Swapping side chains on a minibinder for acyl carrier protein

The target is bacterial acyl carrier protein: MTDIRPRDRILANLETIYRESYDRAKQFGDEGRMIDLESAYMRDQLMLEILLDIRDLFSVAPAASSSGGSALERLEALRRLTRLR

The starting binder is: SEEEIDLLDKYDREFEDKLIQAFNDVFDEIEELLEENIKKFGSKKKLLQKILDLILEEHEDIVNMIKAEVQRTIEERRRKA

Co-folded model of the target and the binder:
Amino acid sequence: MTDIRPRDRILANLETIYRESYDRAKQFGDEGRMIDLESAYMRDQLMLEILLDIRDLFSVAPAASSSGGSALERLEALRRLTRLR
Amino acid sequence: SEEEIDLLDKYDREFEDKLIQAFNDVFDEIEELLEENIKKFGSKKKLLQKILDLILEEHEDIVNMIKAEVQRTIEERRRKA
Repeated sequence: MTDIRPRDRILANLETIYRESYDRAKQFGDEGRMIDLESAYMRDQLMLEILLDIRDLFSVAPAASSSGGSALERLEALRRLTRLR
Repeated sequence: SEEEIDLLDKYDREFEDKLIQAFNDVFDEIEELLEENIKKFGSKKKLLQKILDLILEEHEDIVNMIKAEVQRTIEERRRKA
């Protein structure tokens, strides 16, 4: 359990990656790229949170899986968005 | 300028590598946990793997979208140079 990286550290690393790219786009005056990076970050953050929720399900007994319902709901919402557009 | 184009290309590759690694590290952890808990999940392993594959597919689409935008910017700057 303590050998896996904390959720907050993983999410902070994702934010840092996108922030560095966003700042570079701003430095080069690429406003279209800045907008697309903001949208991409929001989607990647959601996907990474879903992955981490799945990881947490494997780390605990299935009988204590009330948070597993939340992760499934998030995945269903994502599939609905991709199916519609 | 040629130096600006080289920097944009370098930054794009660094961004792509870091982003892919950030997700692969979590996928590797999940796969280890899935193998350790195979008795608990049995026949549901295939379903969980399909869900992971779908998430990876969406992430790859995002990476490819950003890469295409950087290439457009590089081509635009080459025309002005």

Every structure and outcome here comes from computation, and none has been measured.

Binder F23 rests against target D44, M47, L48 and L51, and binder I55 against target M47, I50 and L51. What do F23K and I55V do to predicted affinity? They lower it, so the starting binder remains the best design so far. The variant has no reliable modelled position on the target. Putting a charge among mostly oily side chains is a plausible cause, though the smaller valine may contribute.

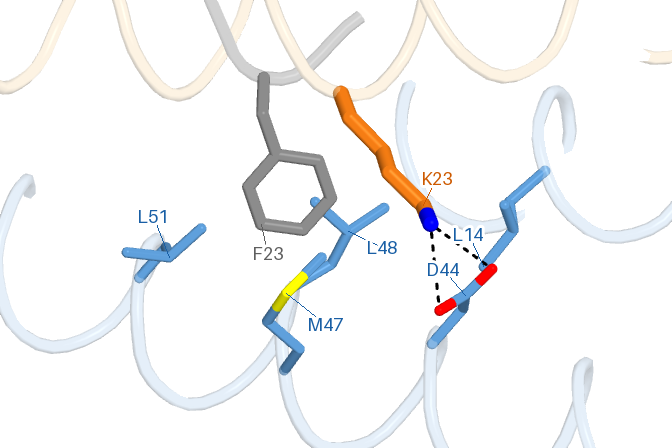
F23K, with the old side chain in gray, the new one in orange, and target D44, M47, L48 and L51 in blue. Throughout, dashed lines are the polar contacts of just the one model drawn; some don't hold up in repeat predictions, and the text doesn't count them.

Binder F15 sits among target I17, Y18, S21 and L37, while binder L54 touches target R79. What is the expected effect of F15I with L54T? The pair is expected to diminish binding and is dropped. No dependable complex emerges. Isoleucine, branched close to the backbone, may fail to reach where the ring does, but threonine also removes nonpolar surface.

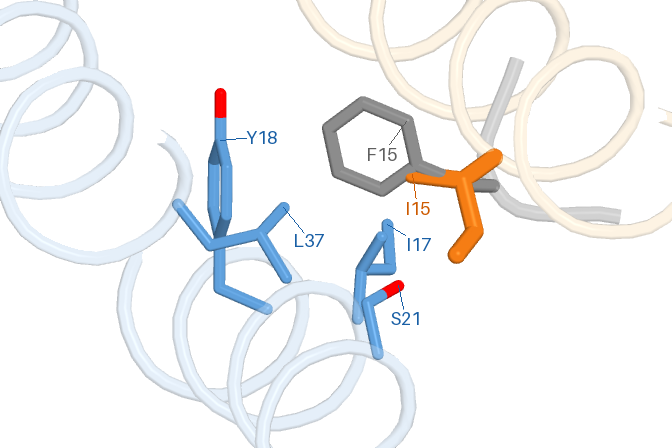
F15I beside target I17, Y18, S21 and L37.

Binder R77 lies against target F28 and hydrogen bonds to its backbone. With R77M and the same F15I swap, does the binder attach better? No, it is predicted to attach less well, and neither swap stays. Its placement is again uncertain. Suspicion falls on the shared F15I, although methionine also cannot replace arginine's hydrogen bond.

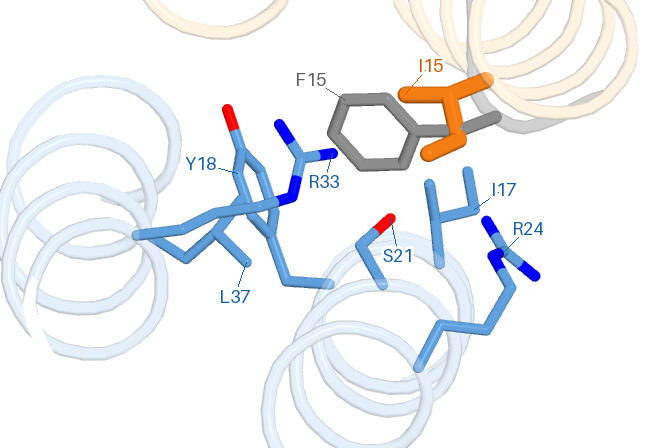
F15I amid target I17, Y18, S21, R24, R33 and L37.

F15Y adds a hydroxyl to the ring facing target Y18 and L37, and L48F enlarges a second-helix binder residue touching target F58. Does this design hold on more tightly? Seemingly not; its modelled grip loosens, and it is set aside. There is no trustworthy structure to inspect, but either a buried hydroxyl or crowding at target F58 could be responsible.

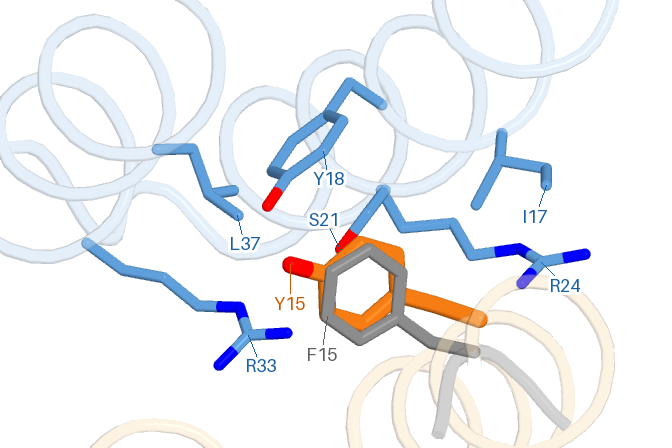
F15Y laid onto the earlier pose, near target I17, Y18, S21 and L37.

Binder L52 only grazes target L51 and I54, near the patch that binder F23 covers. What is the net effect of F23Y with L52Y? A net loss in predicted binding, so both are discarded. The complex cannot be placed with confidence. Tyrosine's hydroxyl, like lysine's charge, may suit position 23 poorly, though added bulk at 52 is another candidate.

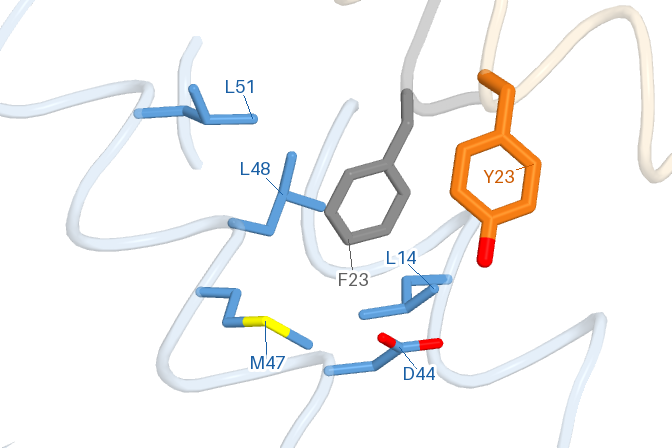
F23Y laid onto the earlier pose, near target D44, M47, L48 and L51.

Binder E14 forms a salt bridge with target R24, and binder I62 meets target A40, R43, D44 and M47. What do E14Q and I62D do to computed affinity? Nothing meaningful, and they are not kept. Q14 has no lasting partner, and D62 just brushes target L46 and T82. The binder shifts, losing other second-helix contacts while its D12 pairs with target R33, which may compensate.

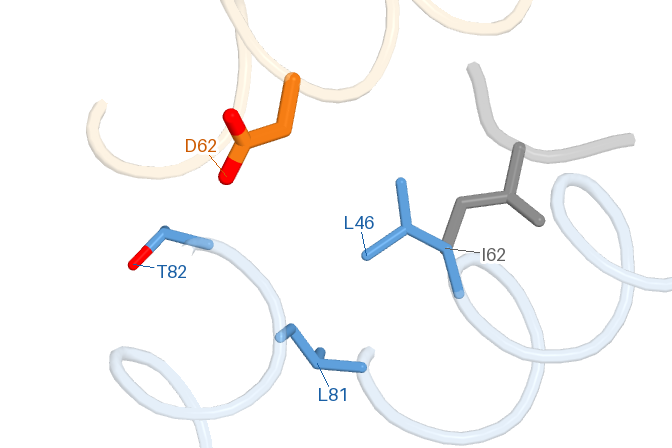
I62D with target L46, L81 and T82, the old binder laid onto the new pose.

Binder I51 contacts target L75, and binder R77 holds target F28. What effect is expected from I51L with R77I? Essentially none on binding, so the starting binder stands. L51 skims target F58, P62 and L72, while I77 finds no steady partner. In the shifted pose, lost packing around target F58 may be offset by binder D12 reaching target R33 and binder L33 reaching target I4.

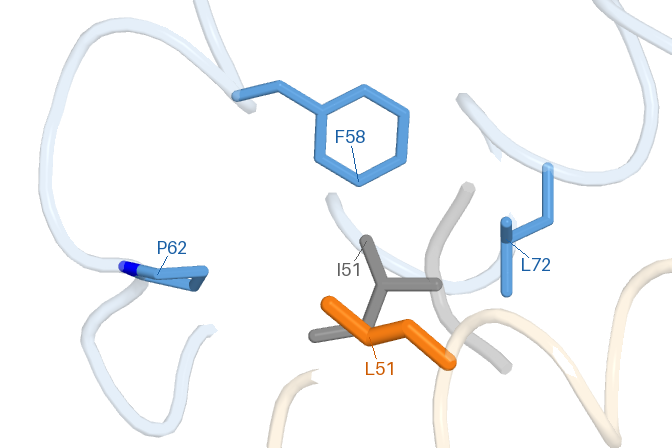
I51L with target F58, P62 and L72, the old binder laid onto the new pose.

Binder K18 lies along target I17 and pairs with target E20, while binder L48 touches target F58. After K18I and L48G, does the binder attach better? No, its predicted attachment is poorer, and the swaps are dropped. No convincing pose results. Isoleucine cannot form the salt bridge, and glycine both removes packing and tends to destabilize helices, so either may be at fault.

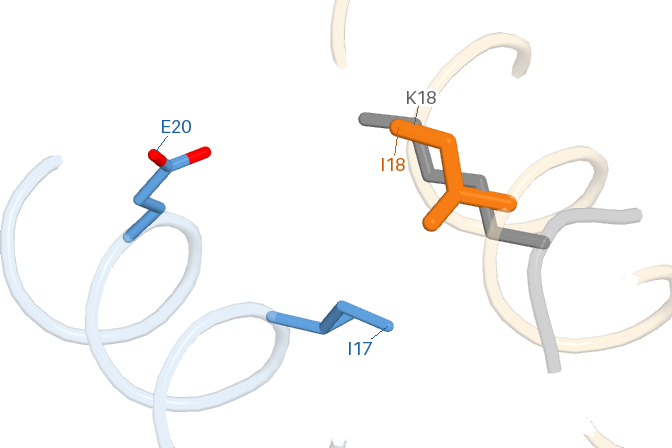
K18I beside target I17 and E20.

On the first helix, binder A22 lightly touches target N13 and I17, and binder E29 forms a salt bridge with target R55. Does the design with A22Q and E29V hold on more tightly? Apparently not; its computed grip weakens, and it is passed over. Its position on the target is unresolved. Glutamine may be too large for alanine's space, while valine gives up a charge pair.

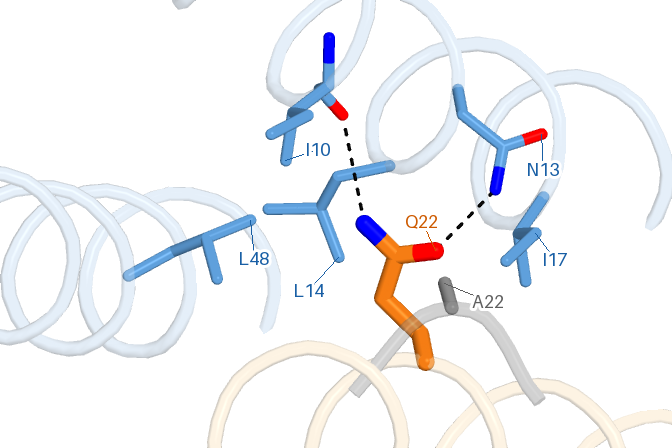
A22Q among target I10, N13, L14, I17 and L48.

Binder D25 pairs with target R5, and binder L34 leans on target F58. What is the net effect of D25E with L34V? A net gain in predicted binding, making this the best design so far. Both new residues keep the old partners, and binder E29 now also packs against target R55. Glutamate's longer reach may ease the salt bridge, or the smaller valine may improve the fit; the two effects cannot be separated.

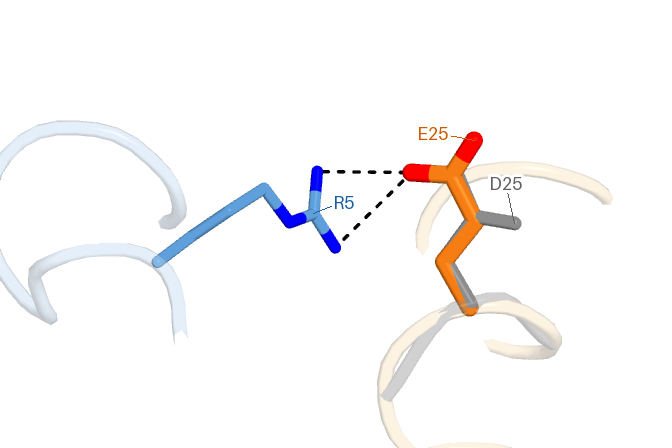
D25E beside target R5.

In this new best design, binder L54 has no steady partner, while binder H59 hydrogen bonds to target D44 and touches target M47. What do L54V and H59F do to predicted affinity? It holds steady, and neither is adopted. V54 meets target R79, and F59 keeps target M47 without the hydrogen bond. Added nonpolar contact may roughly repay the polar loss.

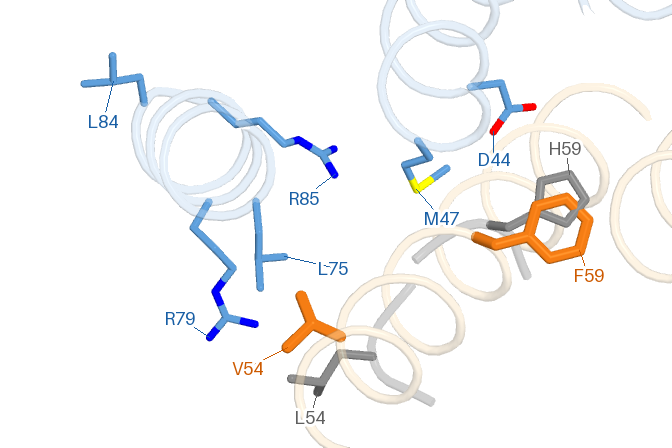
L54V and H59F with target D44, M47, L75 and R79.

E25I and R77L replace the binder's salt bridge partner for target R5 and its hydrogen bond donor to target F28. What is their expected effect? They are expected to weaken binding and are left behind. I25 still touches target R5 but cannot pair with its charge, L77 has no lasting contact, and the binder shifts. Since an earlier design tolerates losing R77, the missing salt bridge is the likelier cause.

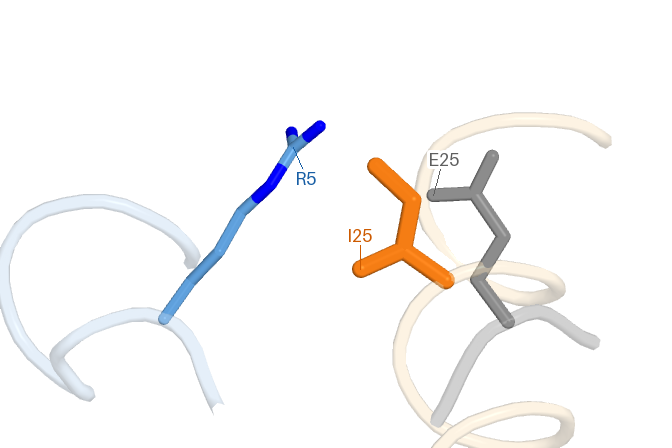
E25I beside target R5.

Binder L19 rests on target Y18, and binder V34 on target F58. With L19F and V34I, does the binder attach better? No, it is predicted to attach far less well, and the pair is rejected. No credible arrangement emerges. Both swaps add bulk, and a rigid ring at 19 could crowd the target helix, but this design alone cannot assign blame.

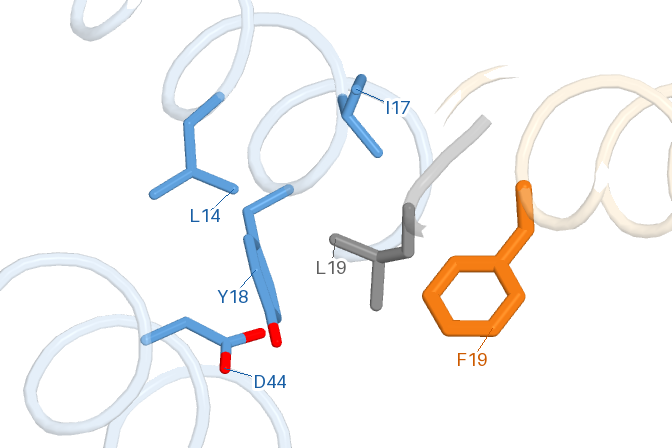
L19F laid onto the earlier pose, near target L14, I17, Y18 and D44.

Binder E4 touches target F28, and binder K18 spans target I17 and E20. Does shortening both, through E4D and K18T, give a tighter hold? Seemingly not; the modelled hold slackens, so neither stays. D4 loses its contact, T18 keeps only target I17, and the pose shifts. Both designs lacking K18 fare worse, suggesting that its salt bridge matters, although each carries another swap.

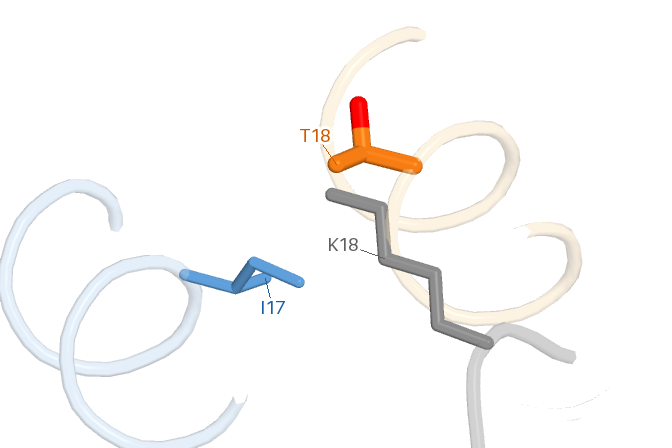
K18T with target I17, the old binder laid onto the new pose.

Binder V34, on the first helix, and binder F41, in the loop, both touch target F58. What is the net effect of V34I with F41K? A large net gain in predicted binding, and this becomes the best design so far. I34 stays on target F58, while K41 has no steady target contact. Binder I51 now reaches that ring too, and binder N37 and E29 hydrogen bond to the backbones of target F58 and R5, respectively. Removing the loop's ring may let the helices settle around target F58, though neither swap is tested alone. The result also points toward L19F as the trouble in the earlier V34I design.

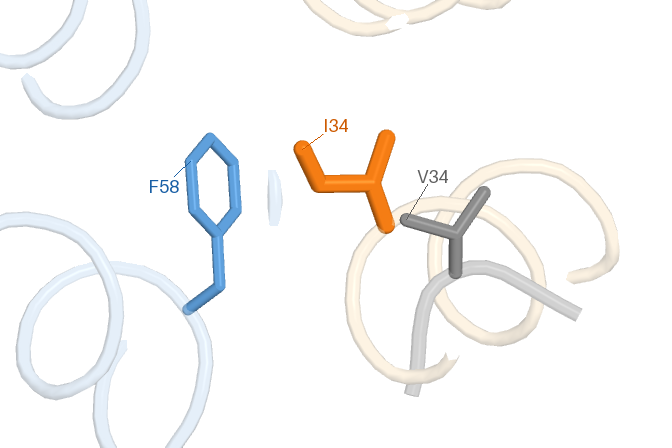
V34I beside target F58.

Binder E57 and E69 now form salt bridges with target R79 and R43, respectively. What do E57S and E69R do to computed affinity? Nothing appreciable, so they are not carried forward. S57 loses its partner. R69 pairs with target D44 and hydrogen bonds to target Y18, but sits near the like charge of target R43. The gains and losses plausibly cancel.

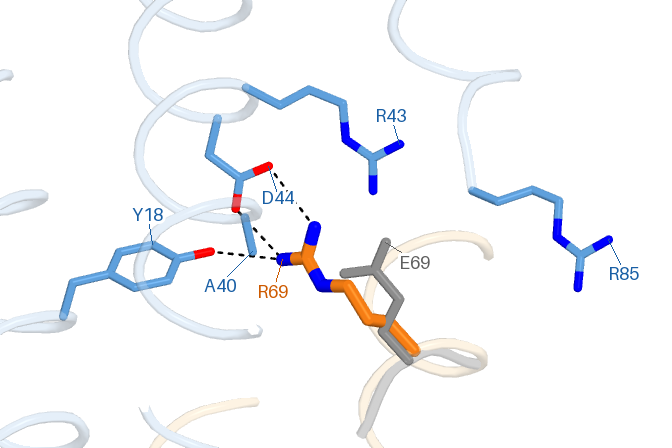
E69R among target Y18, A40, R43, D44 and R85.

Binder Y11 lies against target R24, and binder L47 makes glancing contact with target G68 and L72. What is the expected effect of Y11F with L47S? Binding is expected to fall sharply, and both are dropped. F11 keeps target R24, but S47 has no stable contact, and in the shifted pose binder I51 leaves target F58, G68 and A71. Leucine may support that nonpolar cluster in a way serine cannot, though a role for the lost tyrosine hydroxyl remains possible.

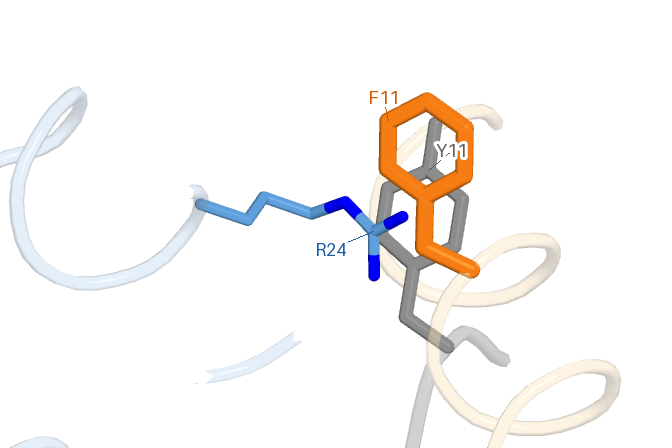
Y11F beside target R24.

Binder F15 still nestles among target I17, Y18, S21 and L37, and binder I62 now touches target M47 and L78. After F15M and I62V, does the binder attach better? No, it is predicted to attach about as before, and the best design so far stands. M15 keeps the ring's partners, while V62 retains target M47. Flexible, nonpolar methionine may fit this hollow in a way that isoleucine and tyrosine do not.

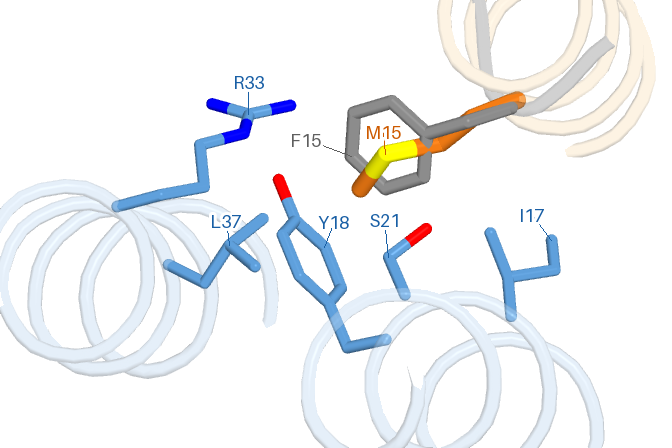
F15M among target I17, Y18, S21, R33 and L37.

The overall best design carries D25E, L34I and F41K, and is predicted to bind far better than the start: SEEEIDLLDKYDREFEDKLIQAFNEVFDEIEELIEENIKKKGSKKKLLQKILDLILEEHEDIVNMIKAEVQRTIEERRRKA

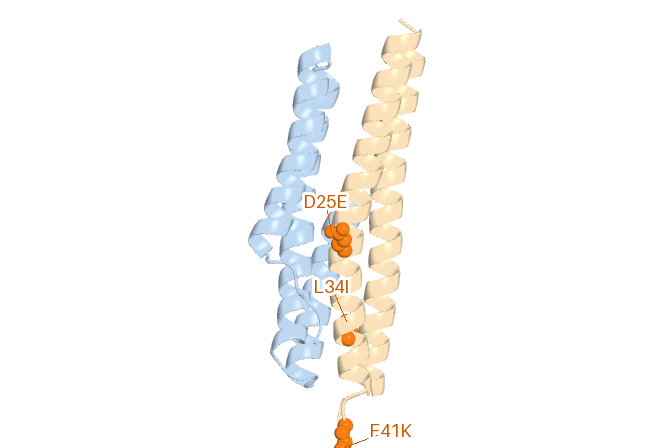
The final complex, with the target in pale blue, the binder in pale orange, and side chains that differ from the start as orange spheres.

The predictions favor a nonpolar stripe along the binder's first helix. Position 15 suits phenylalanine or methionine against target I17, Y18 and L37, with leucine beside it at 19. Binder F23, V26 and I30 cover the patch around target L51. Binder L33, I34, L48 and I51 surround target F58 with aliphatic side chains, with leucine retained at 47 and lysine replacing the ring at 41.

Along the edges, the predictions favor complementary charges: binder K18 for target E20, binder E25 for target R5, and binder E29 for target R55. Binder positions 57, 59, 62 and 69 appear more forgiving. Because the swaps come in pairs, each preference is an inference, but the models argue against polar groups at binder positions 15, 23 and 47, isoleucine at 15, extra bulk at 19 or 22, glycine or phenylalanine at 48, and removing the charges at 18, 25 or 29.